Scientist: The target is a MogA/MoaB-family molybdenum cofactor biosynthesis protein from a candidate division Zixibacteria bacterium. The binder is a 74-residue minibinder built mainly from two helices.
Target: MYKVGVIVISDRAARGERRDACLPAFQEALSGSEFEIVDNTIVDDNPENVRLALTQFINTGLQLVFTSGGTGFAPRDNTPEVTREIIEKPAPGIDEAIRTFSRSKSPYAIYSRGVSGIAGQTLIINLPGSPRAVKEIVTFLLPTLHHPLKLIAGRLADCREDIER
Starting design: RSRRERLRERFSKFMREAYRIVRRIHQEIMEELEEKGASEEVLQEFRKLYNTVAKLMIQLNEEAYRELAEVADQ

Structure prediction before any mutation:
Amino acid sequence: MYKVGVIVISDRAARGERRDACLPAFQEALSGSEFEIVDNTIVDDNPENVRLALTQFINTGLQLVFTSGGTGFAPRDNTPEVTREIIEKPAPGIDEAIRTFSRSKSPYAIYSRGVSGIAGQTLIINLPGSPRAVKEIVTFLLPTLHHPLKLIAGRLADCREDIER
Amino acid sequence: RSRRERLRERFSKFMREAYRIVRRIHQEIMEELEEKGASEEVLQEFRKLYNTVAKLMIQLNEEAYRELAEVADQ
């Protein structure tokens, strides 16, 4: 089982002004798969709070982290900027695949600014804040998602050798 | 399945639970303060306190992983 973290980024959800439907959408899309959500949180759009949540999940051994929200053009949409500061190796092919897939659903998908990449032993993937988009995109990625996580796990073994020096 | 890997996994589970507890307590405190009509200034101070605690926990977490790796190699 791959350990998954989910970060929902929404000012209104963080204040309790809206019930979050994105976590249930992740749970539905991953149900019966080799991916288990072991931690989740809701944060507001403040970049510091987004950074804190990402760092906590990376540091506690989550192999895959999805974010949902903060990827549009609104003034408080900063998730991609925070994510870029944290990732060490960008994975733009994932972002391109998500955008291409999403265009089959909506012509406005090109205005999503989500990014993906590797931080330490963790793959981070930004998703839109819509529960429907989350379910569709996760379902689309799922058949191949084990592959990058296997490769990143090999890096874990290499990092252990470096520690012993 | 190395000794180092097993210790790191057990510590990771411990830290995830610790972070969840701190997040839950913070949320409960914020909810209680709002019910009692606390000012926005008071709410902001508790948000800063939570952020400080969470940042310190991240630093301690990183140091603890380094120490666990050293113990596992013995």
């Amino acid at each position: 089982m791959y350990k998954v973290g989910v970060i929902v980024i929404s000012d209104r959800a963080a204040r309790g002004e809206r019930r979050d439907a994105c976590l249930p959408a992740f749970q539905e899309a991953l149900s019966g798969s080799e991916f288990e959500i072991v931690d989740n949180t809701i944060v507001d759009d403040n970049p510091e709070n987004v950074r804190l949540a990402l760092t906590q999940f990376i540091n506690t051994g989550l192999q895959l982290v999805f974010t949902s929200g903060g990827t549009g053009f609104a003034p408080r949409d900063n998730t991609p900027e925070v994510t870029r500061e944290i990732i060490e190796k960008p994975a733009p092919g994932i972002d391109e695949a998500i955008r291409t897939f999403s265009r089959s659903k909506s012509p406005y998908a090109i205005y999503s600014r989500g990014v993906s990449g590797i931080a330490g032993q963790t793959l981070i993937i930004n998703l839109p804040g819509s529960p429907r988009a989350v379910k569709e995109i996760v379902t689309f990625l799922l058949p191949t998602l084990h592959h990058p996580l296997k490769l990143i796990a090999g890096r874990l073994a290499d990092c252990r050798e470096d520690i012993e020096r | 399945r190395s000794r180092r890997e097993r210790l790191r996994e057990r510590f990771s589970k411990f830290m995830r639970e610790a972070y969840r507890i701190v997040r839950r307590i913070h949320q409960e405190i914020m909810e209680e303060l709002e019910e009692k009509g606390a000012s926005e200034e008071v709410l902001q101070e508790f948000r800063k306190l939570y952020n400080t605690v969470a940042k310190l926990m991240i630093q301690l977490n990183e140091e603890a992983y380094r120490e666990l790796a050293e113990v596992a190699d013995q």
How does the starting design sit?

Colleague: Structures and outcomes here are all computed, so read every change in binding as a prediction from models, not a measurement. Both helices touch the target. On helix 1, binder R20 and R23 form salt bridges with target D39, R16 lies over V38, T60 and L62, and Y19 rests on Q56 and T60. Nearer its start, E5 pairs with target R160. On helix 2, N51 hydrogen-bonds to target N49, A54 sits on L52, K55 pairs with E48, I58 covers T55 and Q56, and N61, E62 and Y65 gather around N59.

Scientist: Take Y19H/E34H, with Y19 in the helix 1 interface and E34 near that helix's far end. Which way does binding move?

Colleague: Upward: the design is predicted to bind better, and both edits carry forward. H19 keeps its contact with target Q56 but gives up T60. Position 34 has no steady target contact before or after. Over on helix 2, N61 now also reaches the side chain of target N59. Perhaps the smaller aromatic ring simply suits this spot, but the edits come together, so neither earns the credit alone.

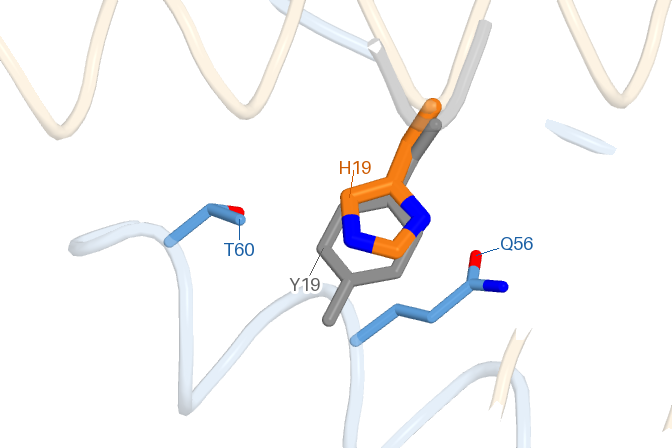
Close-up of Y19H, with the old side chain in gray, the new one in orange and target residues Q56 and T60 in blue. Here and below, any dashes link polar atoms that lie close in one sampled model; only those that persist from model to model count as bonds in the text.

Scientist: Next is R20S, on helix 1 facing target D39. Would it make binding stronger?

Colleague: No, it is predicted to weaken it severely, so the parent stays. R20 lies against D39 in the parent. S20 has no steady target contact, and the whole binder settles in a different pose. Serine is short and uncharged, so it probably can't replace arginine's reach towards an acidic residue.

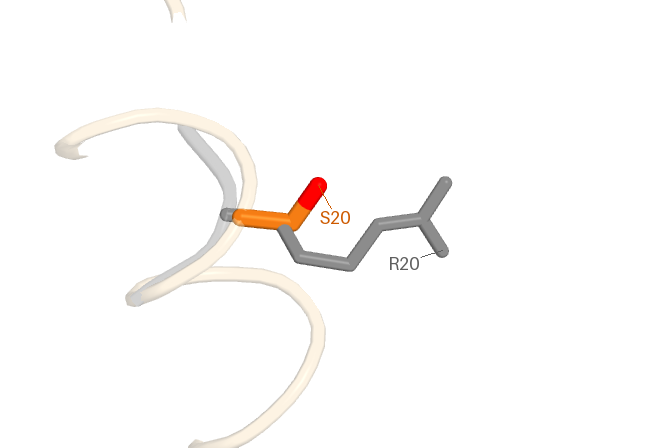
Close-up of R20S, with no target residue close enough to be drawn.

Scientist: And R23E, one turn further along helix 1? Tighter or looser than the parent?

Colleague: Looser, by a plain margin in the predictions, so it is dropped. R23 pairs with target D39, rests on T41 and hydrogen-bonds to Q56. E23 pairs with target R51 instead, in a shifted pose. The likely reason is charge: a glutamate would be repelled by D39, so the old arrangement no longer suits it.

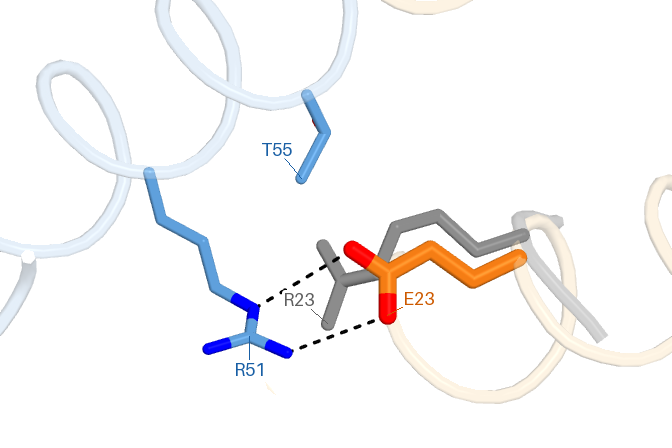
Close-up of R23E, with target residues R51 and T55.

Scientist: What's the verdict on E9D/R16L, both on helix 1?

Colleague: Strongly detrimental, as predicted, and the parent stands. In the parent, E9 pairs with target K3, while R16 covers V38, T60 and L62 and hydrogen-bonds to the backbone of T60. The model can't place this variant reliably, so there are no new contacts to read. Leucine can't make R16's hydrogen bond, which may matter, but E9D changes too and the blame can't be divided.

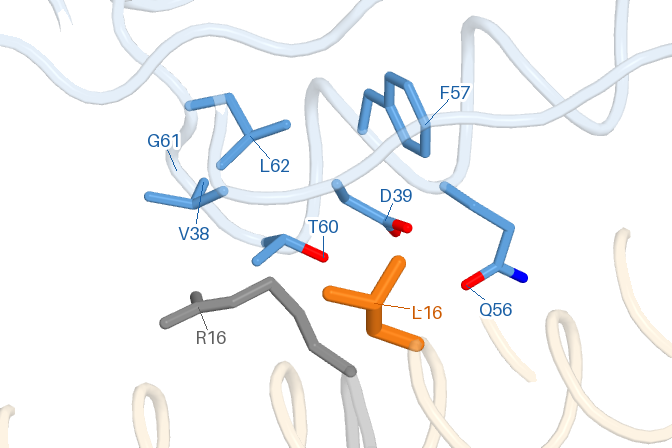
Close-up of R16L, with target residues V38, D39, Q56, F57, T60, G61 and L62.

Scientist: Back to position 23, with R23T. How does that alter the interaction?

Colleague: It is greatly diminished in the predictions, and the edit is not kept. The parent's R23 serves D39, T41 and Q56 on the target at once. Threonine is polar but short and neutral, so it probably can't do the same work. The variant's own placement is too uncertain to show what T23 touches.

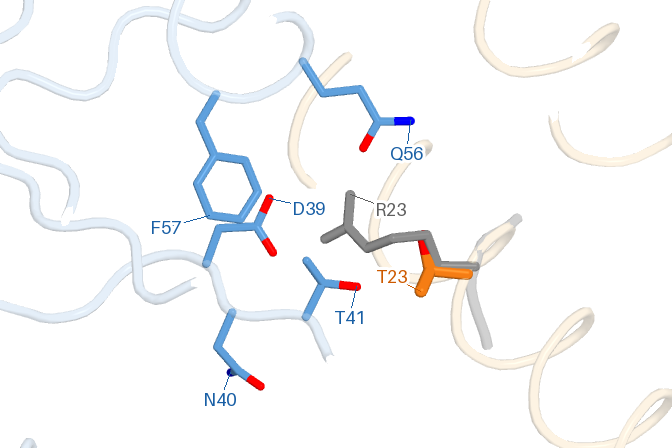
Close-up of R23T, with target residues D39, N40, T41, Q56 and F57.

Scientist: Then R20N, which puts a polar amide beside D39. Which direction?

Colleague: Sharply downward, by prediction, so the parent is unchanged. R20's contact with target D39 is what's at stake, and asparagine is both shorter and uncharged. The modelled position of N20 isn't dependable, so that explanation rests on the parent's contacts alone.

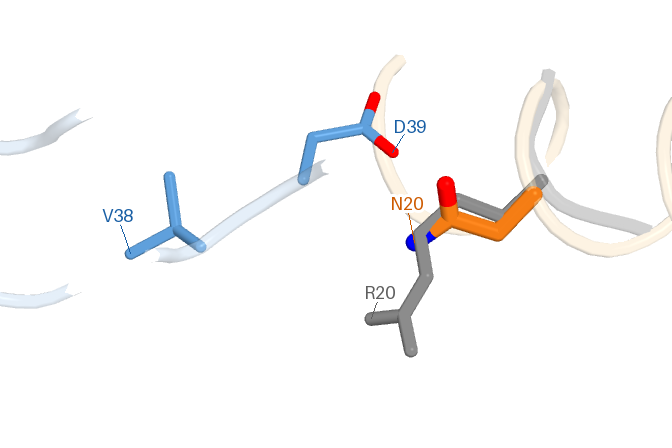
Close-up of R20N, with target residues V38 and D39.

Scientist: Suppose the binder carries R23M/E62D, one edit on each helix. Does it bind more strongly?

Colleague: No, much more weakly, according to the predictions, and neither edit is kept. Methionine is long but has no charge to offer D39 and no hydrogen bond for Q56, which is a plausible reason. E62 only grazes target N59 in the parent, so E62D looks the lesser change, though the pair doesn't prove it. Again, the variant has no trustworthy placement.

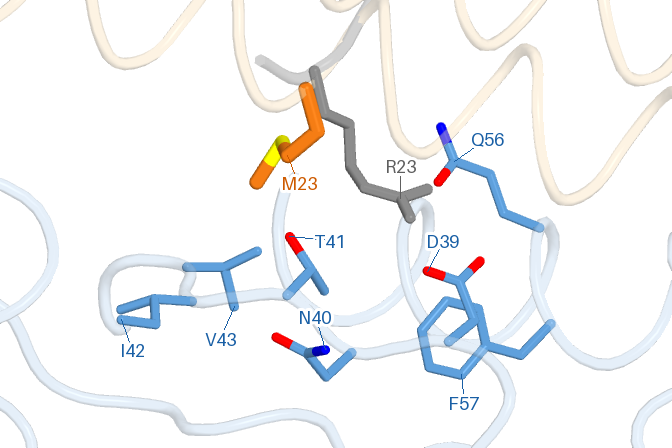
Close-up of R23M, with target residues D39, N40, T41, I42, V43, Q56 and F57.

Scientist: R20L keeps some bulk at position 20 but is greasy. Tighter or looser?

Colleague: Far looser, in the predictions, so R20 stays. L20 finds no steady target contact, and the binder moves to another pose. A nonpolar side chain probably has little to offer acidic D39.

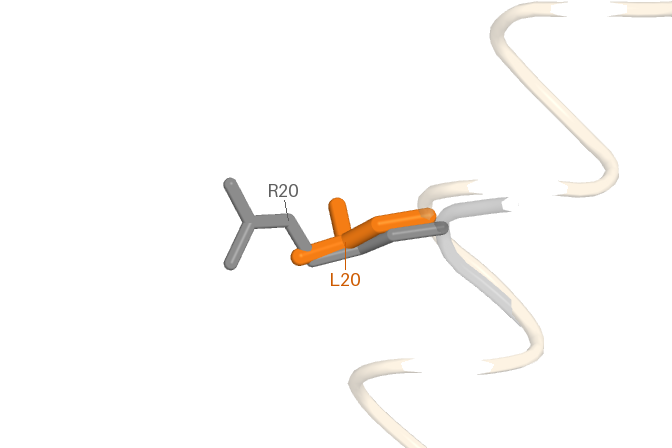
Close-up of R20L, with no target residue close enough to be drawn.

Scientist: What about M30A, late in helix 1 and away from the target?

Colleague: Beneficial, by prediction, and it joins Y19H/E34H in the parent. Neither M30 nor A30 has a steady target contact. The one recorded gain is elsewhere: H19 now hydrogen-bonds to target Q56. How a distant alanine brings that about, the contacts don't say.

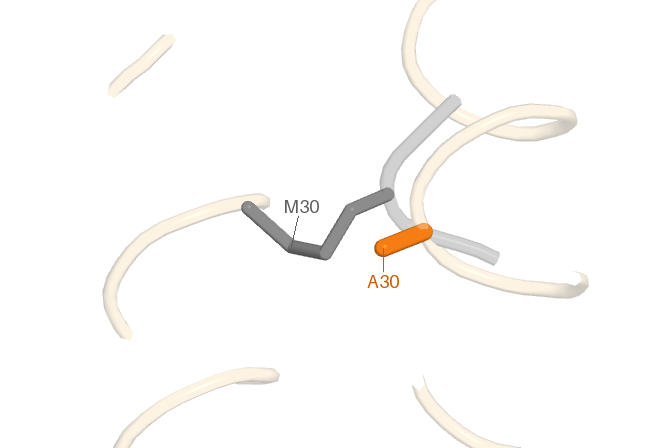
Close-up of M30A, with no target residue close enough to be drawn.

Scientist: Now S12G/R47M, with S12 on helix 1 near target T60 and R47 on helix 2 against N49. What happens to the interaction?

Colleague: It is diminished in the predictions, so neither edit is carried forward. Yet the contacts hardly change: position 12 still grazes T60, and M47 still lies on N49. Glycine does tend to loosen a helix, which could contribute, but nothing here separates the two edits.

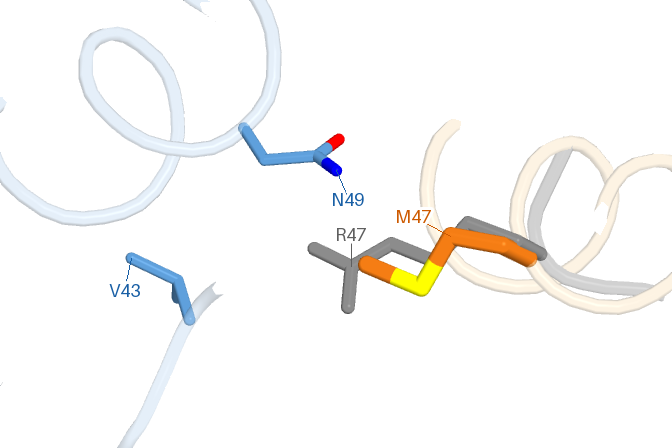
Close-up of R47M, with target residues V43 and N49.

Scientist: H19S/A54S puts a serine on each helix. Up or down?

Colleague: Down, by prediction, and the parent holds. S19 still touches target Q56 but loses the hydrogen bond H19 makes, and Y50 loses its own bond to Q56. R23 gains one to the backbone of N40. S54 still sits on L52, where a polar group may be less welcome. Which serine does more harm is unresolved.

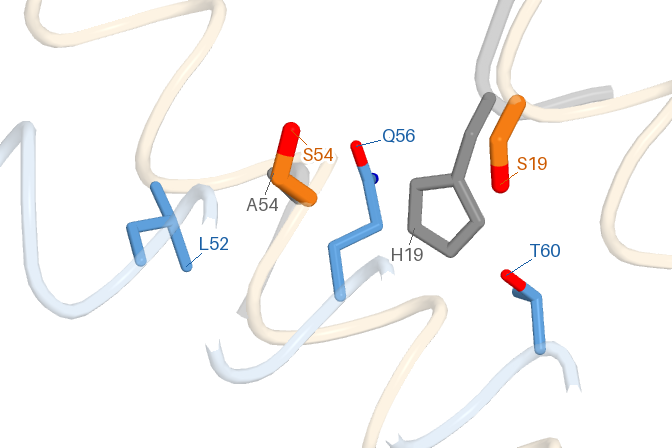
Close-up of H19S and A54S, with target residues L52, Q56 and T60.

Scientist: Position 20 again, with R20Q, which is longer than serine or asparagine. Would that strengthen binding?

Colleague: No, it is predicted to weaken it badly, so R20 remains. In this parent R20 has a salt bridge with target D39. Q20 carries no charge, makes no steady target contact, and the pose changes.

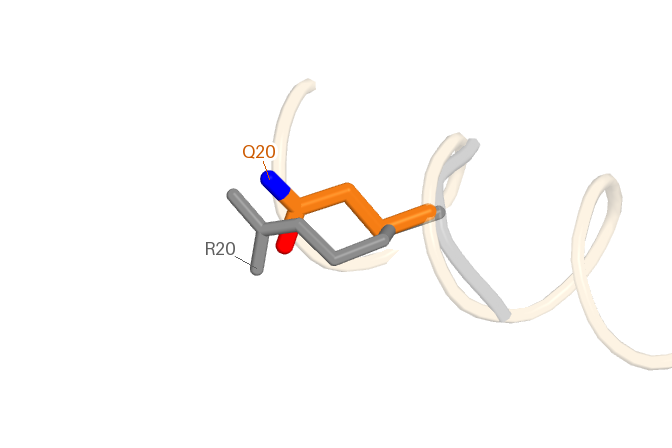
Close-up of R20Q, with no target residue close enough to be drawn.

Scientist: And R47M/I58T, both on helix 2? Tighter or looser?

Colleague: Much looser, as predicted, and both are dropped. I58 covers target T55, Q56 and N59, while T58 only brushes Q56. M47 shifts from N49 to target A14, and N61 loses its contacts with N59. Losing isoleucine's larger nonpolar surface is a reasonable suspect, though R47M clouds the picture.

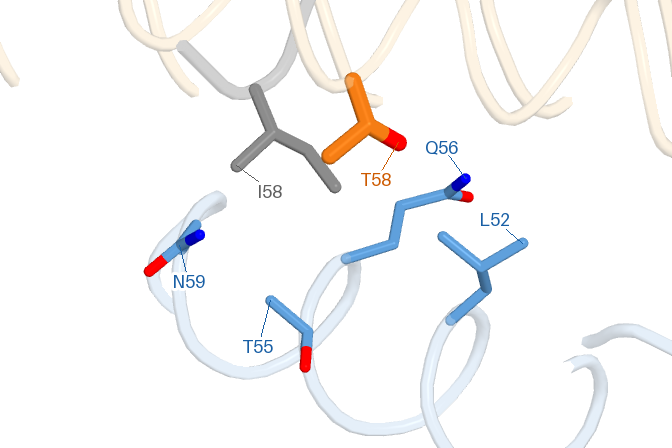
Close-up of I58T, with target residues L52, T55, Q56 and N59.

Scientist: Verdict on R1N/K55R, at the binder's first residue and on helix 2?

Colleague: Neutral: predicted binding is about the same, and the parent is kept. R1 and N1 both lack a steady target contact. K55 just grazes target L52 here, whereas R55 pairs with E48. Lysine and arginine share a positive charge, so a mild result is unsurprising, even if the extra salt bridge brings no visible gain.

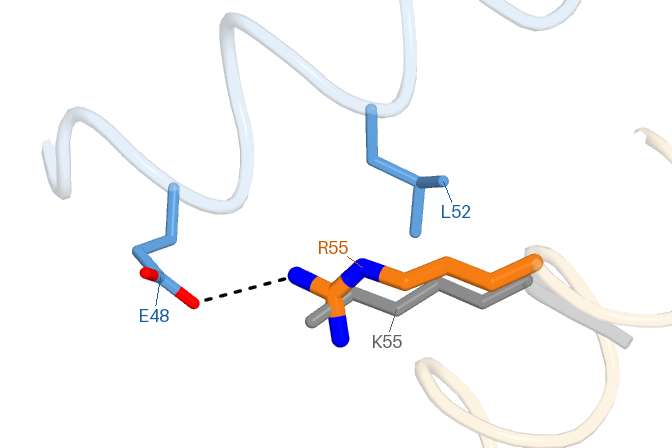
Close-up of K55R, with target residues E48 and L52.

Scientist: Try R20Q once more, now paired with N61S on helix 2. How does the interaction change?

Colleague: It is enhanced in the predictions, and both edits enter the parent. Q20 now hydrogen-bonds to target D39 and to the backbone of V38, and R16 gains contact with D39. S61 keeps one hydrogen bond to N59, fewer contacts than N61 had. So a neutral amide can serve D39 when the pose holds. R20Q alone fails on the same parent, so the gain belongs to the pair. N61S is never tried alone, and the contacts don't show why it makes the difference.

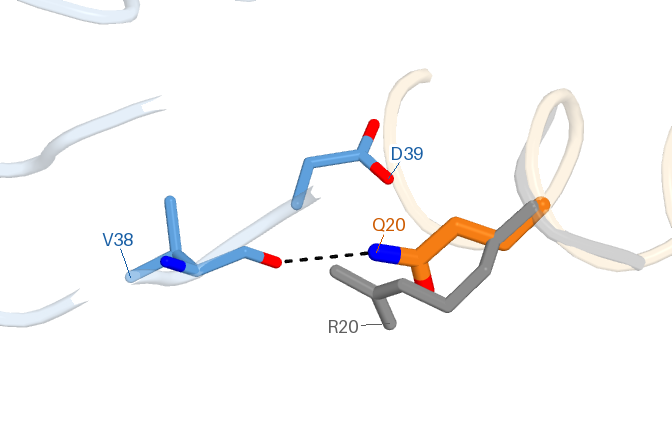
Close-up of R20Q, with target residues V38 and D39.

Scientist: With that parent, what does N51Y/A54L do on helix 2?

Colleague: No clear change in either direction is predicted, so the parent stays. Y51 gives up N51's hydrogen bond to target N49 but covers V43, D44 and N49. L54 spreads over L52 and Q56. Against that, H19 and Y50 lose their hydrogen bonds to Q56, and K55 loses its salt bridge with E48. Gains and losses may roughly cancel.

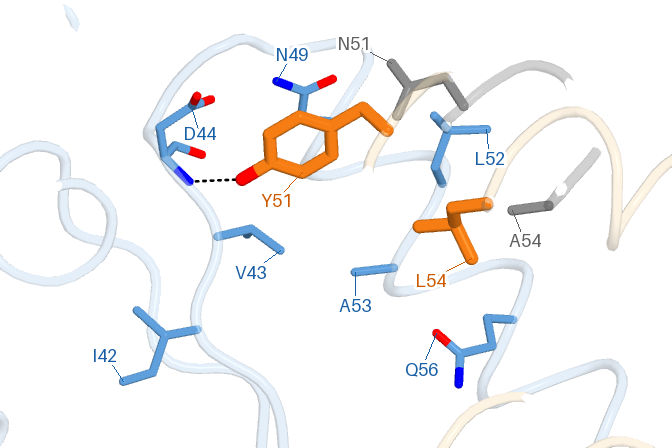
Close-up of N51Y and A54L, with target residues I42, V43, D44, N49, L52, A53 and Q56.

Scientist: And E40D/A54L, where E40 has no steady target contact? Does it bind more strongly?

Colleague: No, far more weakly, by prediction, and the parent is unchanged. The model gives no dependable placement, so the contacts can't explain it. A54L is tolerated alongside N51Y, so it isn't ruinous in every setting, but the fault can't be pinned on E40D either.

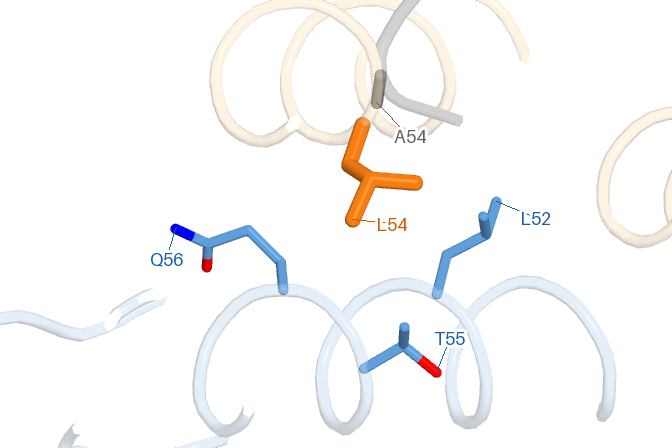
Close-up of A54L, with target residues L52, T55 and Q56.

Scientist: Which design is best overall, then?

Colleague: The parent carrying Y19H/R20Q/M30A/E34H/N61S. It is predicted to bind far better than the starting design.
Final design: RSRRERLRERFSKFMREAHQIVRRIHQEIAEELHEKGASEEVLQEFRKLYNTVAKLMIQLSEEAYRELAEVADQ

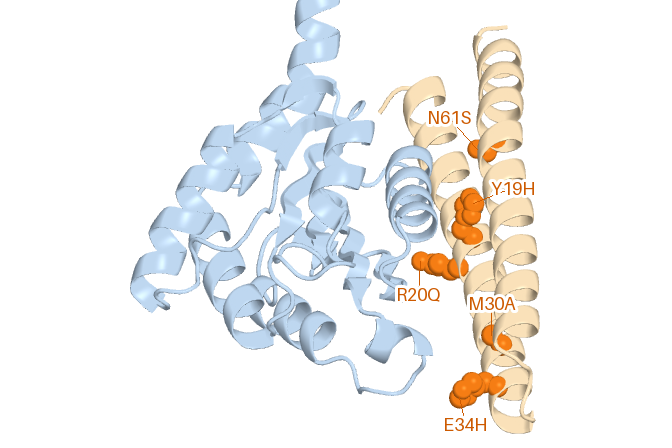
The whole final complex, with the target in pale blue, the binder in pale orange and the side chains that differ from the start as orange spheres.

Scientist: What does this target want from a binder?

Colleague: The predictions favor a helix 1 that answers acidic D39 and the polar residues around it. Keep arginine at 23: glutamate, threonine and methionine all lose there, the last alongside E62D. Position 20 needs a long polar side chain. Arginine serves, and glutamine does only together with N61S; serine, asparagine and leucine fail. Arginine at 16 looks valuable, though its one replacement comes with E9D. At 19, histidine that can hydrogen-bond to Q56 looks a better choice than serine, again judged from paired edits.

On helix 2, the predictions favor a nonpolar residue such as isoleucine at 58, over T55 and Q56, and a positive charge at 55 near E48. A small polar residue at 61 suits N59. Alanine at 54 is the safe choice against L52, since serine and leucine bring no gain in any pairing. Avoid putting negative charge near D39 or trimming its long partners. And don't ignore positions away from the interface: M30A helps in the predictions without touching the target.